Engineer: The target is a phasin domain-containing protein from Alphaproteobacteria: MIDDIENMPNGDVAVQRNLRRSFSGLRDILTRLPEDRMMEAELVAEQSKAFLETASQSRVNQTMIRSASAGLRQAAERLDDVAPRVLELCRQITDQVE

The starting design is an antibody Fv: VH: EVQLVESGGGLVQPGGSLRLSCATSGFTFSKDFMSWVRQAPGKGLVWIGEVLPSEPYTNYTPSLKDQFTISRDNAKNTLYLQMNSLRAEDTAVYYCTRIGYEKRSPGHYYLDYWGQGTLVTVSS VL: DIQMTQSPSSLSASVGDRVTITCRASQDIRGYLNWYQQKPGKAPKLLIYYAKSLQSGVPSRFSGSGSGTDFTFTISSLQPEDIATYYCQQAASLLFTFGQGTKLEIK

The two are predicted to dock like this:
């Protein structure tokens, strides 16, 4: 998941490093969620993977990035009742690329 | 028994640097979120930032971000604060803290263990 | 940043008095608020988390209430050992912030 960041051909080295750190932080936060919310946490993880795969494509355009960003933010919103830091961090992640 | 012990404080001239250490025991340091807080003499508490356990995601109070670096060594159960370009306004007691977490719904963070602090004095 | 404003900055009260301290957040933080006690020369100590929940070992004379932006910390019957500065702190954001503190003295 995180290792796919290096496949962003137009990405700044500093941007790639910041994304990698941000996703590592997101993983640390998601693993602390209550057990009965782990399905929503897995959805955020799946959308994070989809976001990274999209952002890593050599022919990515802004419409594709916005769609992947919306998917990740929507998944994070499902956890905002119990973990407001998840949505806040996902917004920081998507802002780094949009 | 949870223990947090800061060290490395002392007198430093303006423009200087210091690295503070916080030796920890009595909990699984490698899994916990850690933080630094400072307090200037006679003043209130100021949160400096945090470091998360896996890859070092750090988060800082914006006004301090360019001056301070929080790091950790999970093998040594030790938290660090690197302070650069110090000024008189950075004179304070520096506290090592653990970020505790209430896992029930909703999840919640709090600073449940504090060291006794180490004094940094920035003066010519 | 979420700003936290405490009132009053200081107060004096007699043993046995009911003491109330307020904390206001610059935006909705729901219940993500903690209260700390700092006795002179000591490190802060967590008293109350998530606005209302007492930390283990904290006497029942301490309580918290509120949600959203307005929060209250209460000592139901002030004791001599309660001389301290009290701080609120929000944990709703990635950036934690403290109120400026309330210094409590005994008359």
């Amino acid at each position: 998941m995180i290792d796919d960041i290096e496949n962003m051909p137009n990405g700044d080295v500093a941007v790639q490093r910041n994304l990698r750190r941000s996703f590592s932080g997101l993983r640390d936060i998601l693993t602390r969620l209550p057990e009965d919310r782990m399905m929503e946490a897995e959805l955020v993880a799946e959308q994070s993977k989809a976001f990274l795969e999209t952002a890593s494509q050599s022919r990515v355009n802004q419409t594709m990035i916005r769609s992947a960003s919306a998917g990740l933010r929507q998944a994070a919103e499902r956890l905002d009742d119990v973990a407001p830091r998840v949505l806040e961090l996902c917004r920081q992640i998507t802002d780094q690329v949009e | 028994e949870v223990q947090l012990v800061e060290s490395g404080g002392g007198l430093v001239q303006p423009g200087g640097s210091l690295r503070l250490s916080c030796a920890t025991s009595g909990f699984t340091f490698s899994k916990d979120f850690m933080s630094w807080v400072r307090q200037a003499p006679g003043k209130g508490l100021v949160w400096i930032g945090e470091v998360l356990p896996s890859e070092p995601y750090t988060n800082y109070t914006p006004s301090l971000k360019d001056q301070f670096t929080i790091s950790r060594d999970n093998a040594k159960n030790t938290l660090y604060l690197q302070m650069n370009s110090l000024r008189a306004e950075d004179t304070a007691v520096y506290y090592c803290t653990r970020i505790g977490y209430e896992k029930r719904s909703p999840g919640h963070y709090y600073l449940d263990y504090w060291g006794q602090g180490t004094l940094v004095t920035v003066s010519s | 940043d979420i700003q936290m404003t405490q009132s009053p900055s200081s107060l004096s009260a007699s043993v046995g008095d009911r003491v109330t301290i307020t904390c206001r957040a610059s935006q909705d933080i729901r219940g993500y608020l903690n209260w700390y006690q700092q006795k002179p020369g000591k490190a802060p100590k967590l008293l109350i988390y998530y606005a209302k929940s007492l930390q283990s070992g904290v006497p029942s004379r301490f309580s918290g209430s509120g949600s959203g932006t307005d929060f209250t910390f209460t000592i139901s019957s002030l004791q001599p050992e309660d001389i301290a500065t009290y701080y609120c702190q929000q944990a709703a954001s990635l950036l934690f912030t403290f109120g400026q503190g309330t210094k409590l003295e005994i008359k």

How does it sit?

Analyst: Across two helical stretches and nearby loops. Numbering is sequential along each chain, and residues without VH or VL are the target's. VH F33, L52 and Y57 cover the surface around G25, D28 and I29, while VH D32 and E50 form salt bridges with R32 and R85. CDR-H3 reaches R32, V82 and R85, and VL meets the stretch from D80 to L89. All structures and binding changes here are computed, reflecting a prediction model's rating of each interface rather than measurements.

Engineer: What does VH F33P + VL R30L do?

Analyst: VH F33 rests against D28, I29 and R32, and VL R30 hydrogen-bonds to the D80 backbone. Computed binding goes down sharply, and the model cannot place the variant reliably. Losing either the ring or the hydrogen bond could contribute.

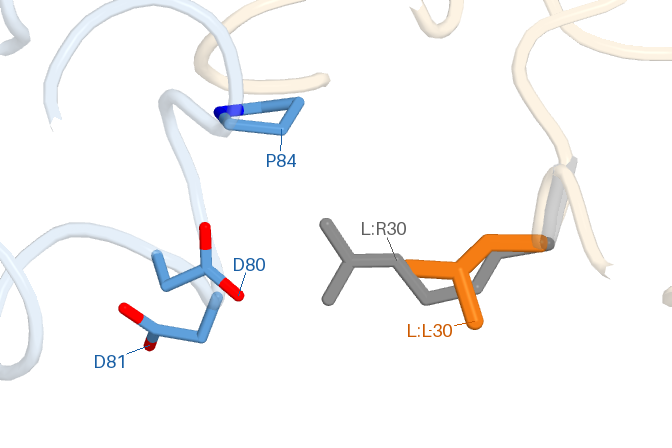
VL R30L near D80, D81 and P84, overlaid on the earlier pose, with the old side chain gray, the new orange and target residues blue. Here and below, any dashes link polar atoms that lie close in one sampled model; the text goes by what most predictions agree on, which may be fewer bonds.

Engineer: And VH F33W + VH Y109S?

Analyst: Besides replacing that phenylalanine, this removes a tyrosine lying against R85. It is predicted to weaken binding greatly, again with no dependable placement. Tryptophan may crowd its site, or serine may leave R85 uncovered.

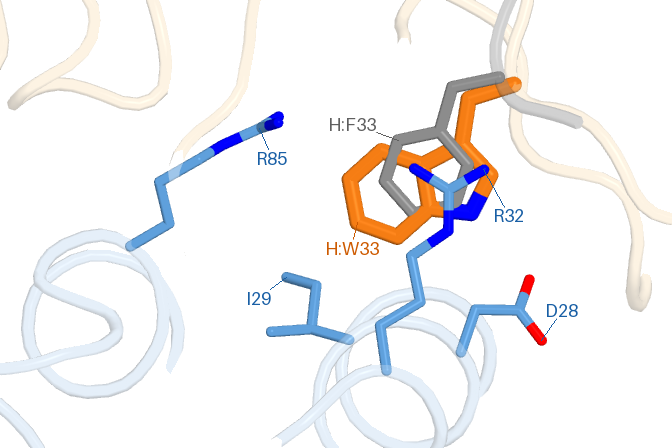
VH F33W with D28, I29, R32 and R85.

Engineer: What about VH D32E + VH P56N?

Analyst: VH D32 pairs with R32, and VH P56 only grazes R21. The variant is expected to enhance affinity and becomes the working design. Glutamate keeps the salt bridge, and asparagine settles against R21. Longer reach or a more flexible loop might help, though neither mutation is isolated.

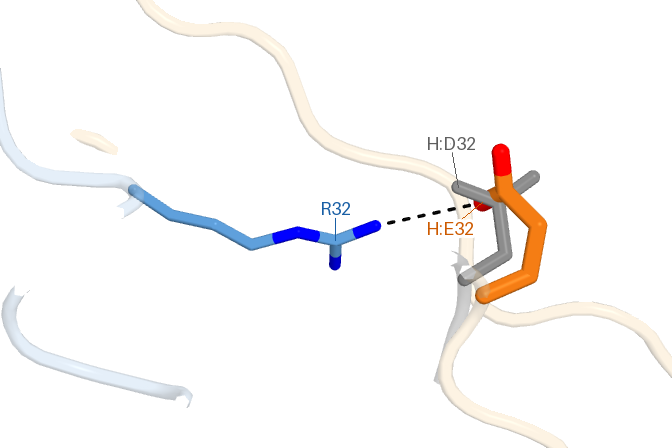
VH D32E beside R32.

Engineer: Next is VH N56L + VL Y32I.

Analyst: VH N56 contacts R21, and VL Y32 leans on P84. The modelled interaction gets weaker. Leucine touches R21 and S24, but isoleucine finds no lasting contact. VL R30 and S93 lose their hydrogen bonds to D80 and E88, and VH Y109 leaves R85, suggesting that this side loosens.

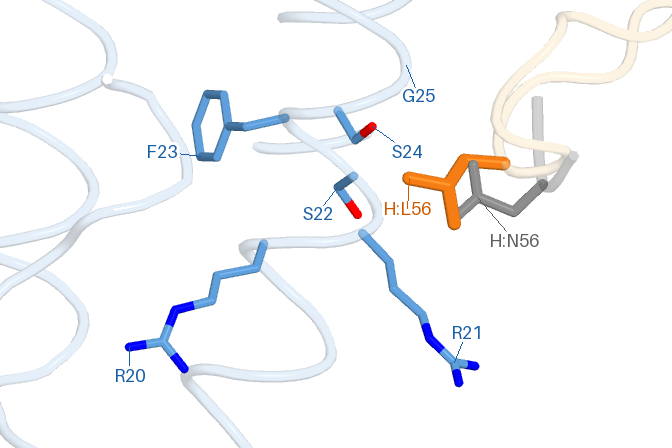
VH N56L near R21, S24 and G25, with the old binder overlaid on the new pose.

Engineer: What happens with VL Y32L alone?

Analyst: It replaces the ring on P84, and the variant is far inferior by the score. Leucine hardly reaches P84. Aromatic rings stack well against proline, and a branched side chain probably cannot supply that flat face.

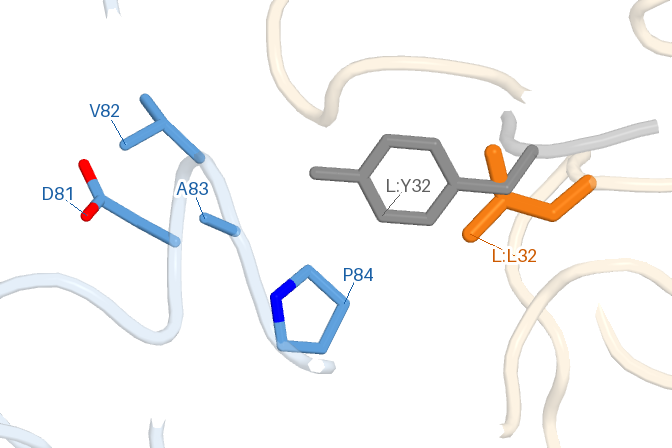
VL Y32L with D81, V82, A83 and P84.

Engineer: How about VH P53Y + VH P106I?

Analyst: These prolines touch D28 and V82, respectively. Computed binding stays about level, so neither mutation is kept. Tyrosine holds D28 and hydrogen-bonds to R32, but isoleucine only brushes P34 and V82, and VH S54 loses a hydrogen bond to D28. Gains and losses may cancel.

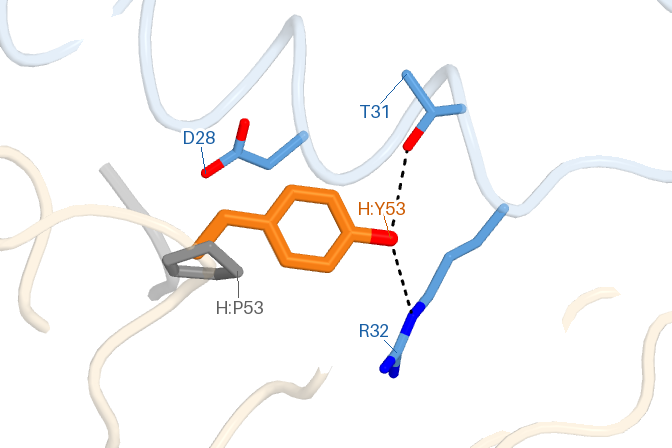
VH P53Y with D28, T31 and R32.

Engineer: And VH G107I?

Analyst: In the working design, this glycine makes only glancing contact with V82. The mutation is predicted to strengthen binding and is carried forward. A backbone-to-backbone hydrogen bond with V82, seen in the starting design, returns, while VH Y57 gains contact with R21 and a hydrogen bond to Q92. Since isoleucine bonds through its backbone, it may help by restricting the loop's shape.

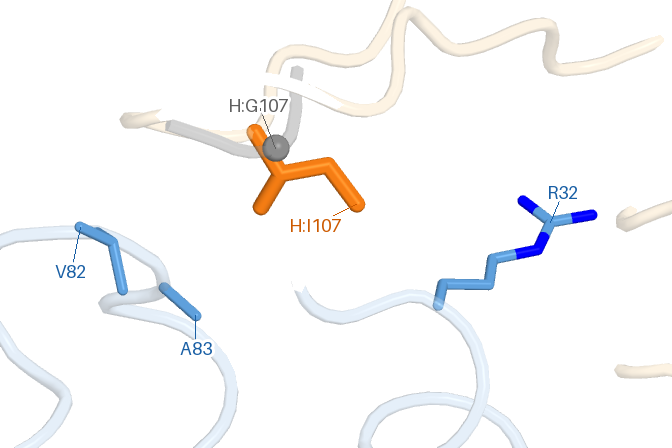
VH G107I with R32, V82 and A83.

Engineer: What comes of VH F33M + VH Y57R?

Analyst: VH F33 covers D28, I29 and R32, while VH Y57 spans R21, S22, G25 and L89 and bonds to Q92. Computed binding falls steeply, and no trustworthy arrangement emerges. Both mutations remove broadly engaged rings, so either could be responsible.

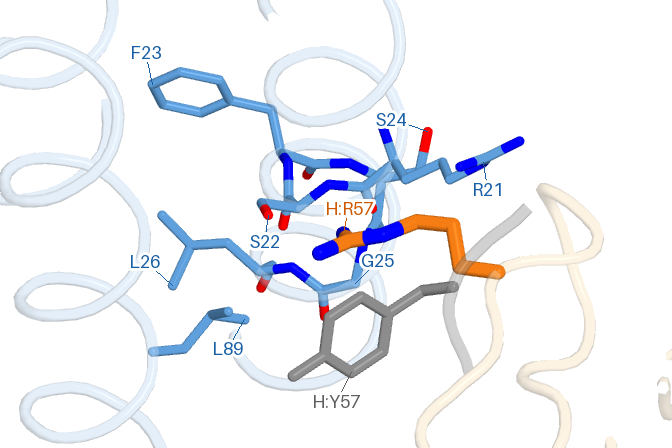
VH Y57R near R21, S22, G25 and L89, overlaid on the earlier pose.

Engineer: Then VH R104K + VL Y32S?

Analyst: VH R104 skims P34, and VL Y32 sits on P84. This is expected to reduce affinity. Neither new residue holds a consistent contact. Given the result for VL Y32L, the missing ring is the likelier cause.

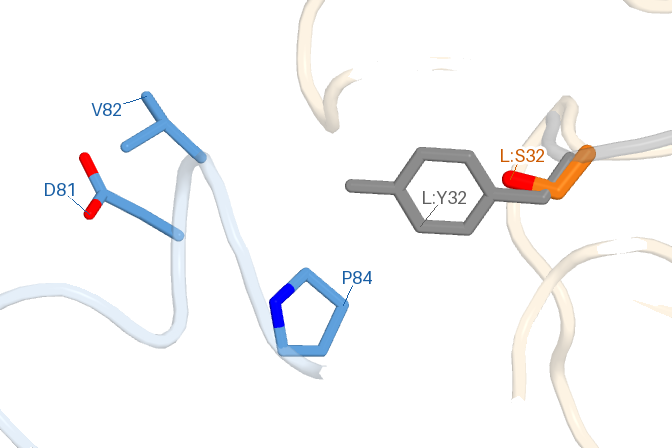
VL Y32S with D81, V82 and P84.

Engineer: What does VH Y57R do by itself?

Analyst: It gives up the tyrosine bridging G25 and L89 and bonding to Q92. The modelled interaction gets much weaker, with the placement uncertain, so this mutation suffices for a large loss. Arginine probably fits that surface poorly and brings positive charge near R21.

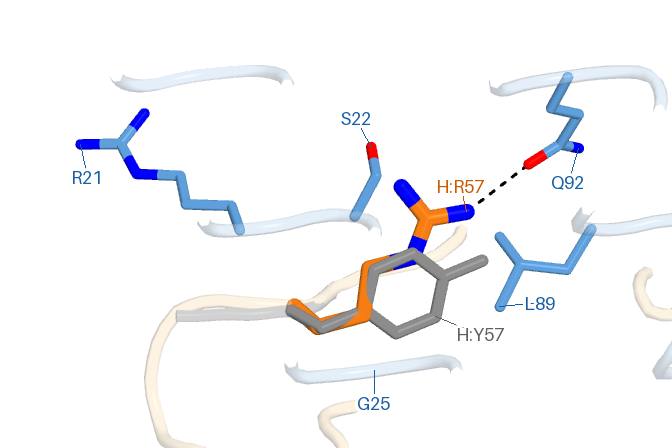
VH Y57R with R21, S22, G25, L89 and Q92.

Engineer: And VH E32F + VH S105Y?

Analyst: VH E32 forms the salt bridge to R32, and VH S105 lightly touches P34 and V82. The variant is inferior by the score. Phenylalanine scarcely meets R32, tyrosine gains no stable contact, and VH F33 slips off D28. The lost charge pair is a plausible cause, though it is not isolated.

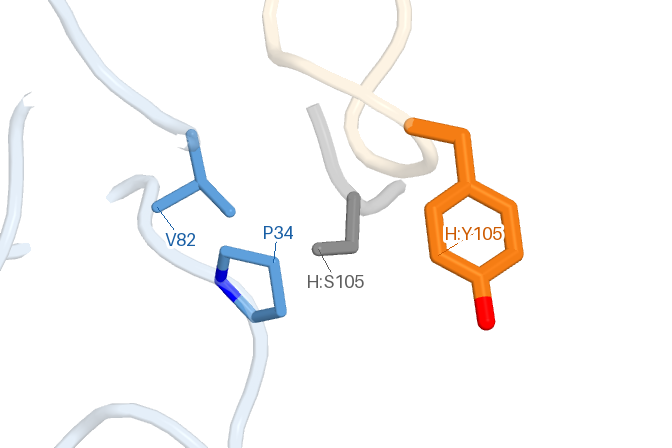
VH S105Y with P34 and V82.

Engineer: What about VH R104N?

Analyst: The arginine has just its faint contact with P34. Predicted affinity is essentially unchanged, and the working design stays. Asparagine makes no regular contact, so this position seems to contribute little.

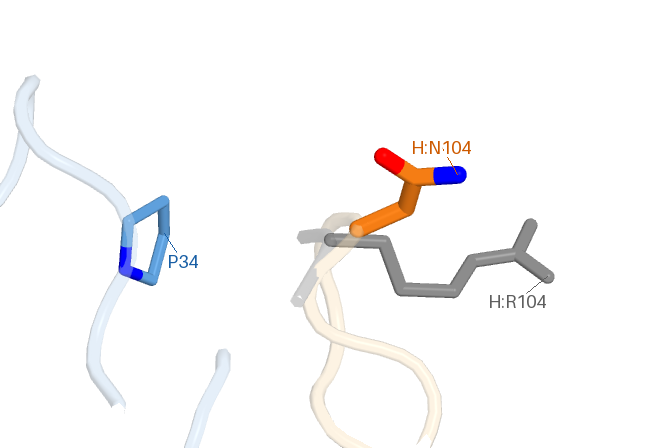
VH R104N near P34.

Engineer: How does VH Y101W + VH Y109D fare?

Analyst: These tyrosines lie against R32 and R85, respectively. The pair is expected to reduce affinity substantially. Tryptophan still meets R32, aspartate forms a salt bridge with R85, and VL R30 gains one with D80, while VH Y57 loses its bond to Q92. The contacts do not readily explain so large a drop. Charge pairing may be a poor substitute for a ring covering R85, especially with acidic VH E50 already engaged there.

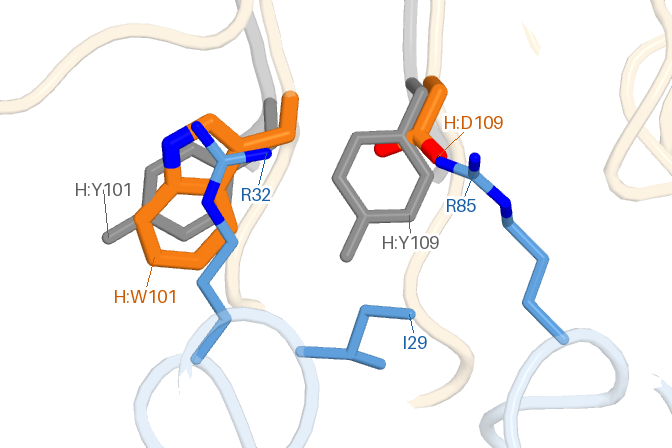
VH Y109D + VH Y101W with I29, R32 and R85.

Engineer: And VH P106E?

Analyst: The proline rests on V82. Computed binding hardly moves, and the mutation is not adopted. Glutamate also contacts V82, perhaps through its nonpolar stem.

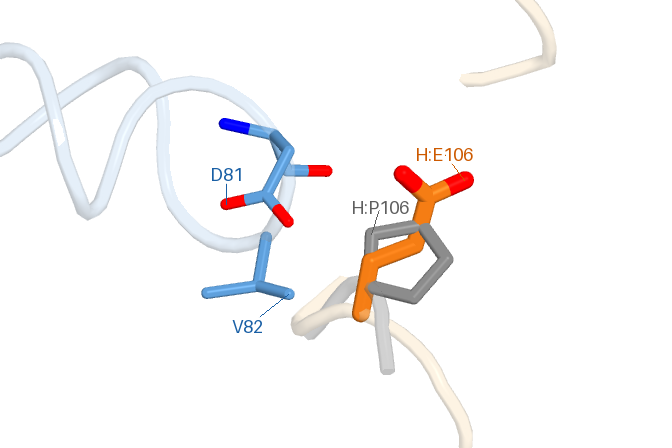
VH P106E with D81 and V82.

Engineer: What about VH F33M + VH Y57W?

Analyst: This replaces the ring over D28, I29 and R32 and the one reaching from R21 to Q92. It is predicted to weaken binding markedly. Methionine retains only R32. Tryptophan keeps S22, G25 and L89 but loses R21 and Q92, and the VH E32 salt bridge disappears. Both substitutes appear to fit less fully, but their effects cannot be separated.

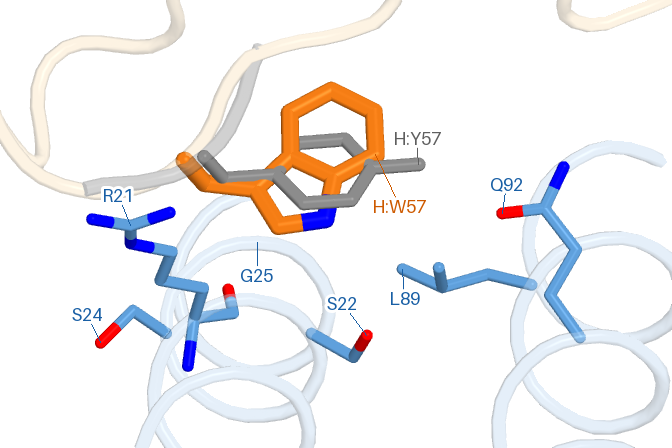
VH Y57W with R21, S22, S24, G25, L89 and Q92.

Engineer: Which design is best overall?

Analyst: The one carrying VH D32E + VH P56N + VH G107I. It is far superior to the start by the score, with a confidently predicted interface: VH: EVQLVESGGGLVQPGGSLRLSCATSGFTFSKEFMSWVRQAPGKGLVWIGEVLPSENYTNYTPSLKDQFTISRDNAKNTLYLQMNSLRAEDTAVYYCTRIGYEKRSPIHYYLDYWGQGTLVTVSS VL: DIQMTQSPSSLSASVGDRVTITCRASQDIRGYLNWYQQKPGKAPKLLIYYAKSLQSGVPSRFSGSGSGTDFTFTISSLQPEDIATYYCQQAASLLFTFGQGTKLEIK

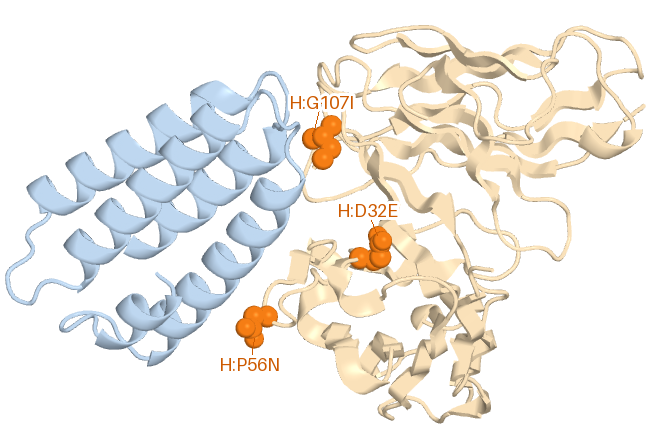
The final complex, with the target pale blue, the binder pale orange and side chains that differ from the start as orange spheres.

Engineer: So what does this target want from a binder?

Analyst: The predictions favor aromatic cover with well-placed polar partners. The clearest cases are tyrosine at VH 57, spanning G25 and L89 and bonding to Q92, and tyrosine at VL 32 against P84. Phenylalanine at VH 33 and tyrosines at VH 101 and 109 also look worth keeping around R32 and R85, though they change only in paired mutations.

The favored design offers those arginines glutamates at VH 32 and 50, sets asparagine at VH 56 against R21, and has isoleucine at VH 107 with its backbone bonded to V82. VH 104 and 106 appear more tolerant.

Avoid arginine at VH 57 and nonaromatic replacements at VL 32, and be wary of trading a ring for a salt bridge, since an added contact need not improve predicted binding.